Shaping a nanobody against a protein adenylyltransferase

Our starting design is a nanobody of 116 residues, seated against a helical stretch and the neighbouring loops of a protein adenylyltransferase. Every structure and binding effect we discuss comes from prediction, and none has been measured.

Here is the target, which may be one domain of the protein: MYELGESRYCYPGSDVLINIPGFKEQKQLDAFERLVTADRLRILGLRPLKGNYDLKHLCDIHRFIFKDVYPFAGELREEDIAKGNFRFATVKFLVNQTNQLLNELKQDNYLKGLPFDGFVNKLTYYLTELNVLHPFREGNGRTQREFIRCLGLESGYLIDWTAVDPKTILSAMILSPINNTELRNVLNVLLKNRSD

And here is the starting design: EVQLVESGGGLVQAGGSLRLFCAASGFTVSDDYIAWLRQAPGKRREWVALILTSGGTFYADSVKDRFTISRDNAKNTVSLQMNSLKPEDTAIYFCARMDGGRATLWGQGTQVTVSS

We number each chain sequentially, without an antibody scheme. The binder's CDR2 lays Phe58 on a hydrophobic patch formed by target Phe23, Ala31, Phe32 and Leu35, with framework Trp47 alongside. Further along the helix, target Asp39 takes hydrogen bonds from binder Tyr33, Thr53 and Ser54. In CDR3, Asp99 pairs with target Arg40 and Lys67, while Gly100 and Gly101 hydrogen-bond through their backbones to target Asp68.

Each candidate makes one change to the best binder so far, which we call the parent sequence.

Candidate 1. We begin with histidine in place of Leu50, a CDR2 residue that only grazes target Phe32. Per the model, binding moves downward relative to the parent sequence, so leucine stays. No reliable pose emerges, but a polar ring is probably a poor neighbour for this hydrophobic patch.

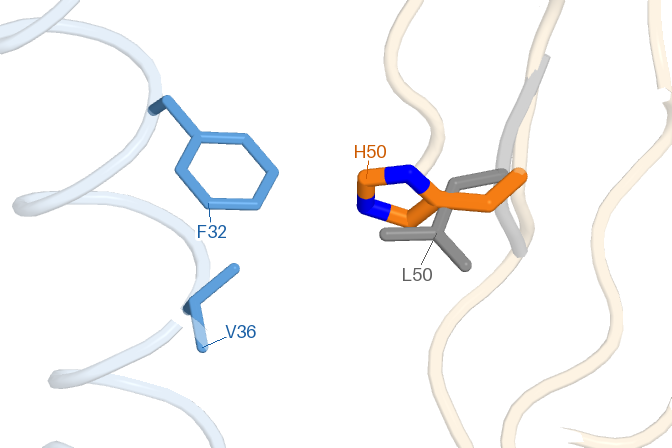
Histidine in place of Leu50, overlaid on the parent pose near target Phe32 and Val36, with the old side chain gray, the new one orange and target residues blue. Dashes in these pictures mark polar contacts in a single prediction; the text counts only contacts that most of the models share.

Candidate 2. Now take serine in place of Gly101, whose backbone hydrogen-bonds to target Asp68 from CDR3. The change renders the binder less sticky in the prediction, and we keep glycine. The model cannot place this candidate with confidence. Perhaps reaching Asp68 takes a backbone shape that glycine adopts more easily.

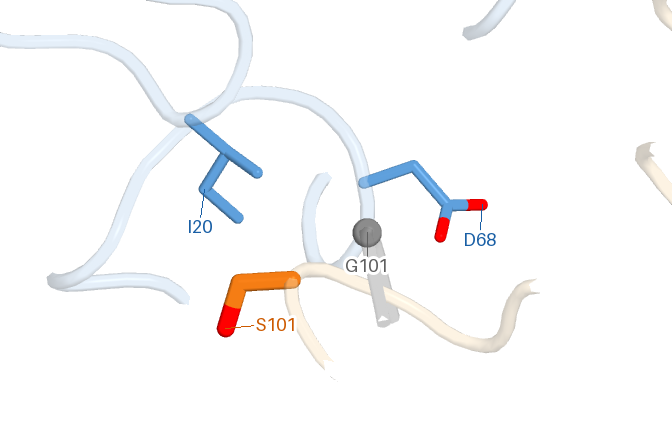
Serine in place of Gly101, with target Ile20 and Asp68.

Candidate 3. In CDR2, we put valine in place of Ser54, a hydrogen-bond partner of target Asp39. Once valine is introduced, the nanobody is predicted to be a weaker binder, so serine remains. We have no dependable structure, but valine lacks a hydroxyl, and losing that donor beside a carboxylate is a likely cost.

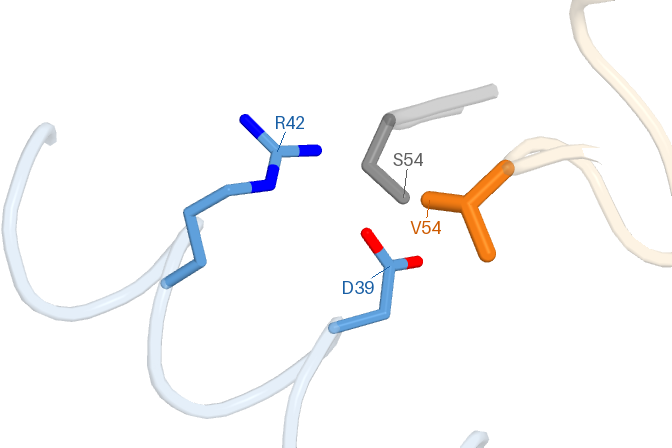
Valine in place of Ser54, with target Asp39 and Arg42.

Candidate 4. Next comes leucine in place of Phe58, the CDR2 ring resting on target Phe23, Ala31, Phe32 and Leu35. Computed binding deteriorates, and the parent sequence stands. The new contacts are uncertain. Leucine is still hydrophobic, so we infer that the patch also asks for the breadth of a flat ring.

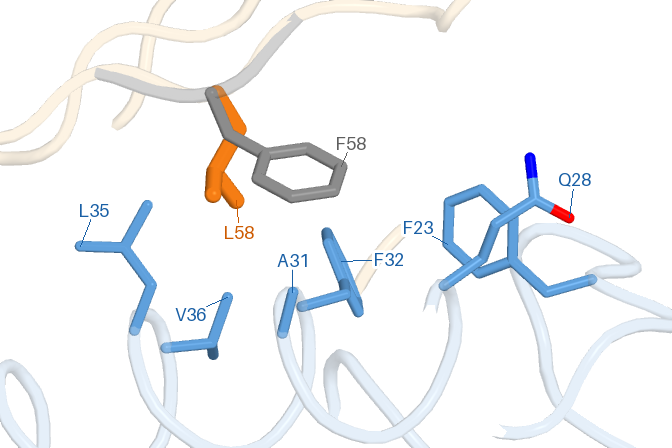
Leucine in place of Phe58, overlaid on the parent pose near target Phe23, Ala31, Phe32 and Leu35.

Candidate 5. Consider glutamine in place of Asp99, which forms salt bridges from CDR3 to target Arg40 and Lys67 but also lies near the negatively charged target Asp68. The modelled interface is less stable, and aspartate stays. No trustworthy pose results. Removing the charge plausibly gives up more in attraction than it saves in repulsion.

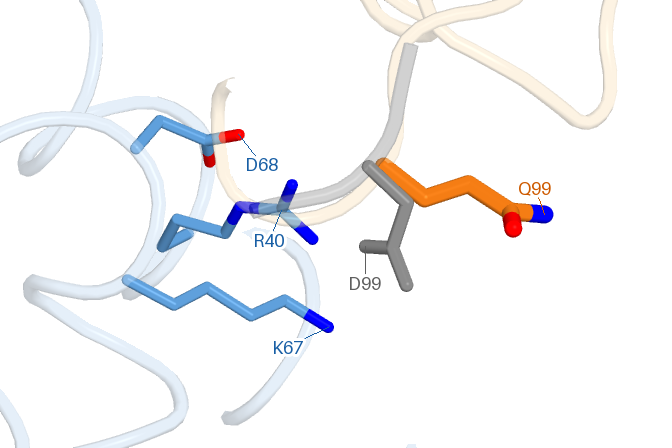
Glutamine in place of Asp99, overlaid on the parent pose near target Arg40, Lys67 and Asp68.

Candidate 6. Here we have tryptophan in place of Phe58, again the ring covering the target's hydrophobic patch. Our model suggests that this enhances recognition, and the candidate becomes the parent sequence. Tryptophan lies against target Phe23, Phe32 and Leu35. Binder Trp47 trades target Phe23 for Phe32, and binder Tyr33 loses its hydrogen bond to target Arg40. The broader ring may bury enough hydrophobic surface to outweigh that loss.

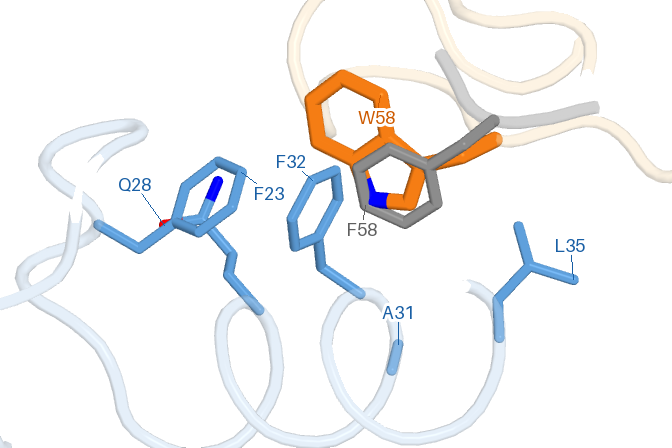
Tryptophan in place of Phe58, with target Phe23, Ala31, Phe32 and Leu35.

Candidate 7. We turn to alanine in place of Leu52, which leans on target Leu35 and Asp39 from CDR2. Predicted binding moves upward, so we carry alanine forward with Trp58. Alanine keeps the Asp39 contact, and its neighbours adjust. Binder Ser54 adds a backbone hydrogen bond to target Asp39, binder Tyr33 meets target Val36, and binder Trp47 regains target Phe23, although Trp58 leaves target Leu35. A smaller side chain seems to let the loop settle closer to the helix.

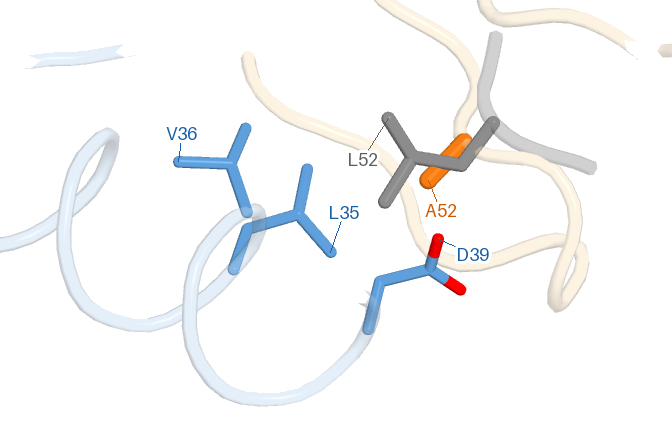
Alanine in place of Leu52, with target Leu35, Val36 and Asp39.

Candidate 8. Back in CDR3, we try isoleucine in place of Gly100, whose backbone bonds to target Asp68. In the calculation, this makes the binder far less sticky, and glycine is retained. The binder finds no convincing placement. A branched side chain may crowd the loop or restrict the turn it needs.

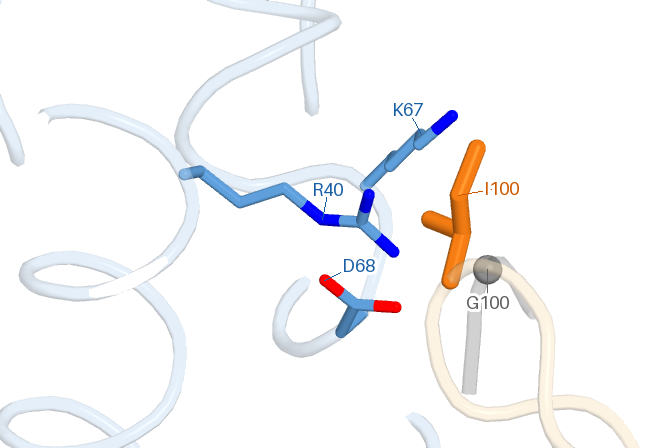
Isoleucine in place of Gly100, overlaid on the parent pose near target Arg40, Lys67 and Asp68.

Candidate 9. What about serine in place of Gly100, at that same backbone contact with target Asp68? With serine, the nanobody becomes a much weaker binder in the model, and we set it aside. The pose shifts, serine just brushes target Asn180, and binder Asp99 no longer sits near Asp68. Since even a small side chain is costly, glycine's backbone freedom is probably what matters.

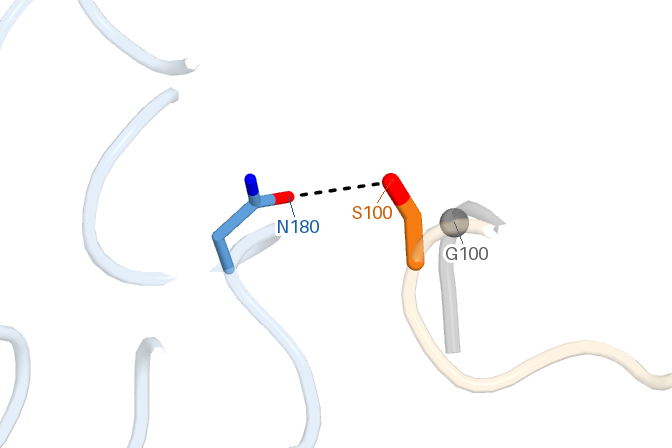
Serine in place of Gly100, with target Asn180 and the parent binder overlaid on the candidate's pose.

Candidate 10. This one has leucine in place of Gly56, a CDR2 residue in faint contact with target Leu35. Predicted binding deteriorates sharply, so the parent sequence holds. There is no reliable pose, and the old contact does not explain so large an effect. Glycine may be supporting the shape of the loop.

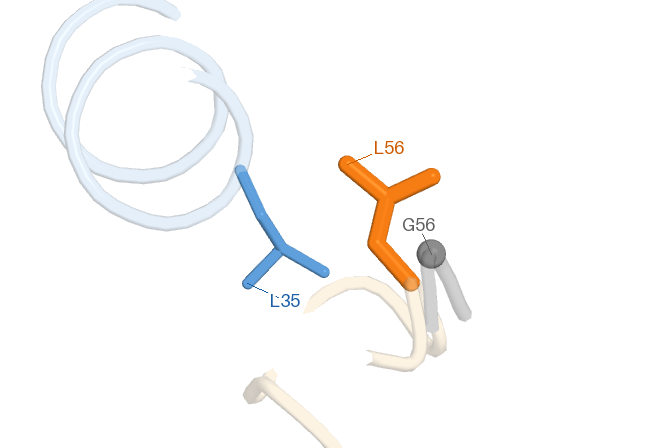
Leucine in place of Gly56, with target Leu35.

Candidate 11. Now we put histidine in place of Thr53, which hydrogen-bonds from CDR2 to target Asp39 and Arg42. The computed interface is far less stable, and threonine stays. The binder adopts a different pose, with histidine hydrogen-bonded to target Tyr125 and Glu129 and resting against the latter. Presumably the ring cannot reproduce threonine's compact bonding at the original site.

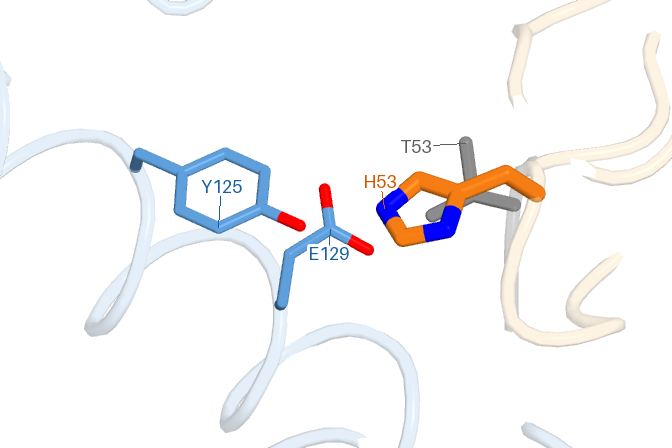
Histidine in place of Thr53, with target Tyr125 and Glu129 and the parent binder overlaid on the candidate's pose.

Candidate 12. Take threonine in place of Asp99, the salt-bridge partner of target Arg40 and Lys67. Our model suggests that this greatly hinders recognition, so we keep aspartate. Threonine merely skims target Asp68, binder Tyr33 loses contact with target Arg40, and binder Asp61 comes near the like charge of target Glu25. As with glutamine, the missing salt bridges are the likely cause.

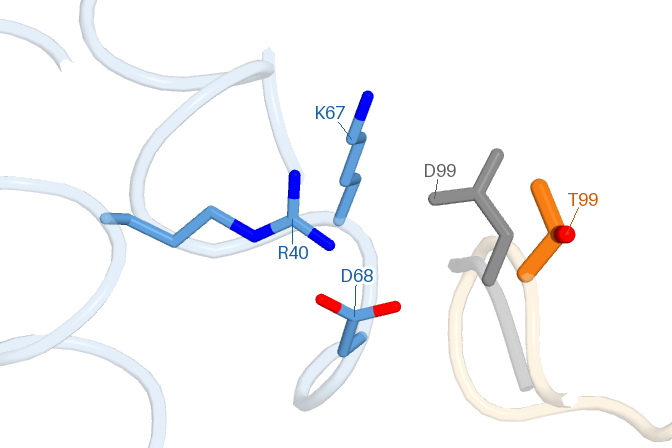
Threonine in place of Asp99, with target Arg40, Lys67 and Asp68.

Candidate 13. Next is alanine in place of Trp58, which in this parent sequence covers target Phe23, Ala31 and Phe32. Per the model, binding moves steeply downward, and tryptophan remains. We get no firm pose, but a methyl group would presumably leave most of the patch uncovered.

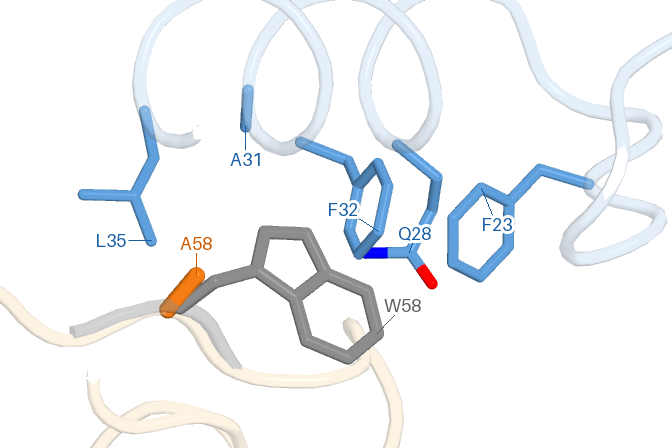
Alanine in place of Trp58, overlaid on the parent pose near target Phe23, Ala31 and Phe32.

Candidate 14. In CDR1, we try leucine in place of Tyr33. The tyrosine presses on target Val36, Asp39, Arg40 and Asp68, and hydrogen-bonds to Asp39 and the Val36 backbone. The change renders the binder stickier in the prediction, and it joins the parent sequence. Leucine touches those residues only lightly, while binder Thr53 gains a backbone hydrogen bond to target Asp39. Leucine's own contacts do not explain the gain, but removing bulk may let CDR2 seat better.

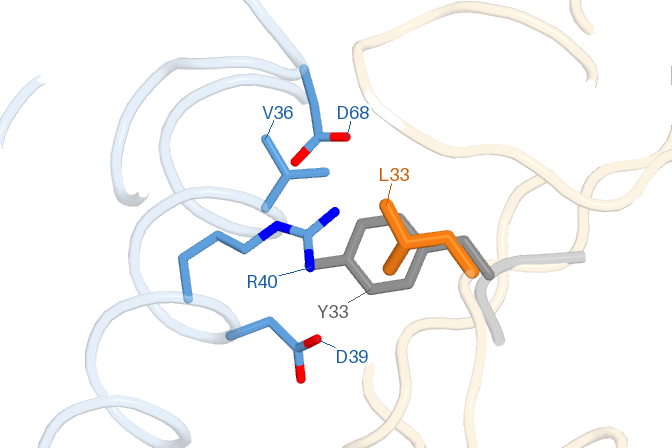
Leucine in place of Tyr33, with target Val36, Asp39, Arg40 and Asp68.

Candidate 15. Consider arginine in place of Ser54, which now holds target Asp39 through both backbone and side chain and rests against target Arg42. Once arginine is introduced, the predicted binding is much weaker, and serine stays. The pose is unresolved. Arginine could in principle pair with Asp39, but it is probably too long here, and Arg42 may repel it.

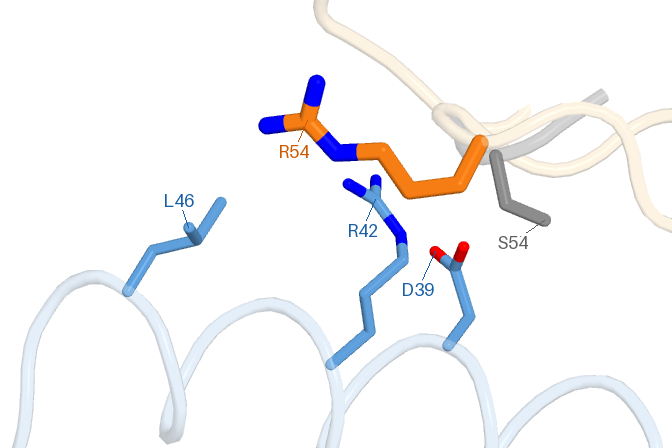
Arginine in place of Ser54, overlaid on the parent pose near target Asp39, Arg42 and Leu46.

Candidate 16. Here is isoleucine in place of Trp58, the ring over target Phe23, Ala31 and Phe32. Modelled binding deteriorates greatly, leaving the parent sequence unchanged. No secure placement emerges. As with leucine earlier, an aliphatic side chain seems unable to replace an aromatic face.

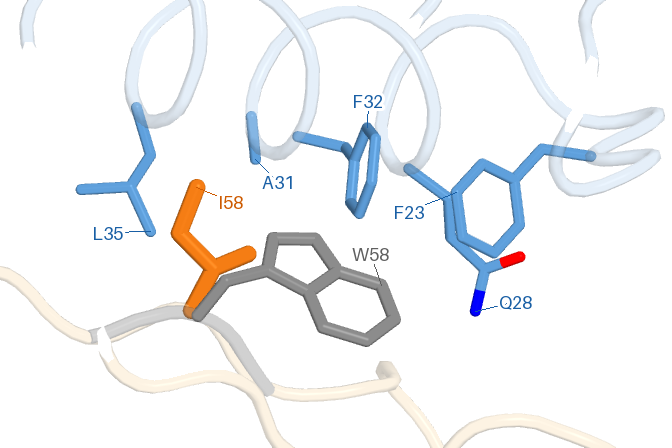
Isoleucine in place of Trp58, overlaid on the parent pose near target Phe23, Ala31 and Phe32.

Candidate 17. We put aspartate in place of Thr53, which bonds to target Asp39 through backbone and side chain, and also to target Arg42. The predicted interface is much less stable, so we retain threonine. Without a dependable pose, we can only infer that repulsion from Asp39 and the loss of a hydroxyl outweigh any attraction to Arg42.

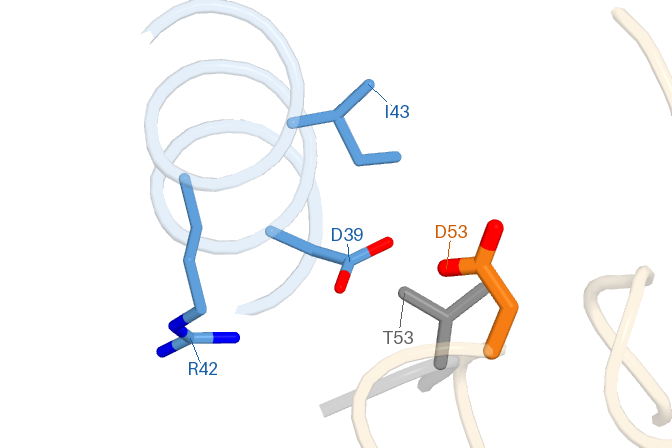
Aspartate in place of Thr53, overlaid on the parent pose near target Asp39, Arg42 and Ile43.

Candidate 18. Now take valine in place of Trp58, whose ring meets target Phe23, Ala31 and Phe32. Our model suggests that this severely hinders recognition, and tryptophan stays. The new contacts cannot be assigned with confidence, but valine is probably too short to span the patch.

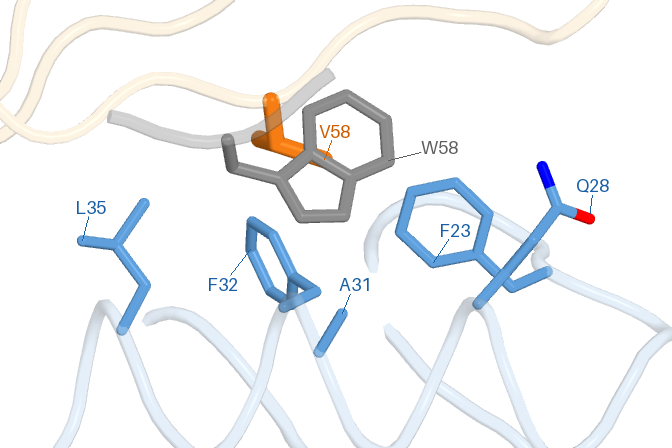
Valine in place of Trp58, overlaid on the parent pose near target Phe23, Ala31 and Phe32.

The best design overall is candidate 14, carrying tryptophan in place of Phe58, alanine in place of Leu52 and leucine in place of Tyr33. It is predicted to bind far better than the starting design, with a confidently modelled interface.

Here is its sequence: EVQLVESGGGLVQAGGSLRLFCAASGFTVSDDLIAWLRQAPGKRREWVALIATSGGTWYADSVKDRFTISRDNAKNTVSLQMNSLKPEDTAIYFCARMDGGRATLWGQGTQVTVSS

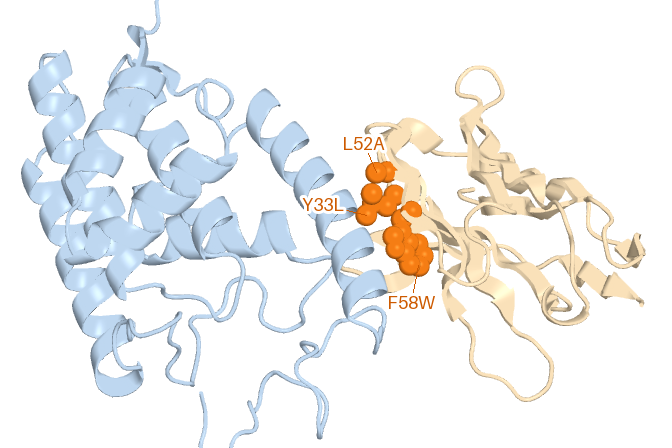
The whole final complex, with the target pale blue, the binder pale orange and the side chains that differ from the start as orange spheres.

So what does this target want from a binder? Over target Phe23, Ala31 and Phe32, the predictions favor a broad aromatic ring at binder position 58, with tryptophan ahead of phenylalanine and every aliphatic replacement we tried losing ground. Binder Trp47, which is never varied, and Leu50 complete that hydrophobic cover.

Around target Asp39 and Arg42, they favor small hydroxyl side chains at binder positions 53 and 54, bonding through both backbone and side chain. Nearby they favor less bulk, with alanine at 52 and leucine at 33, each of which gives up contacts of its own while CDR2 gains a backbone hydrogen bond. In CDR3, they favor a negative charge at 99 for target Arg40 and Lys67, followed by glycines at 100 and 101 that present their backbones to target Asp68.

The changes to avoid, by these predictions, are a polar ring at binder position 50, loss of the aromatic ring at 58, larger or charged replacements for the hydroxyl residues at 53 and 54, a neutral residue at 99, and added side chains at 56, 100 and 101.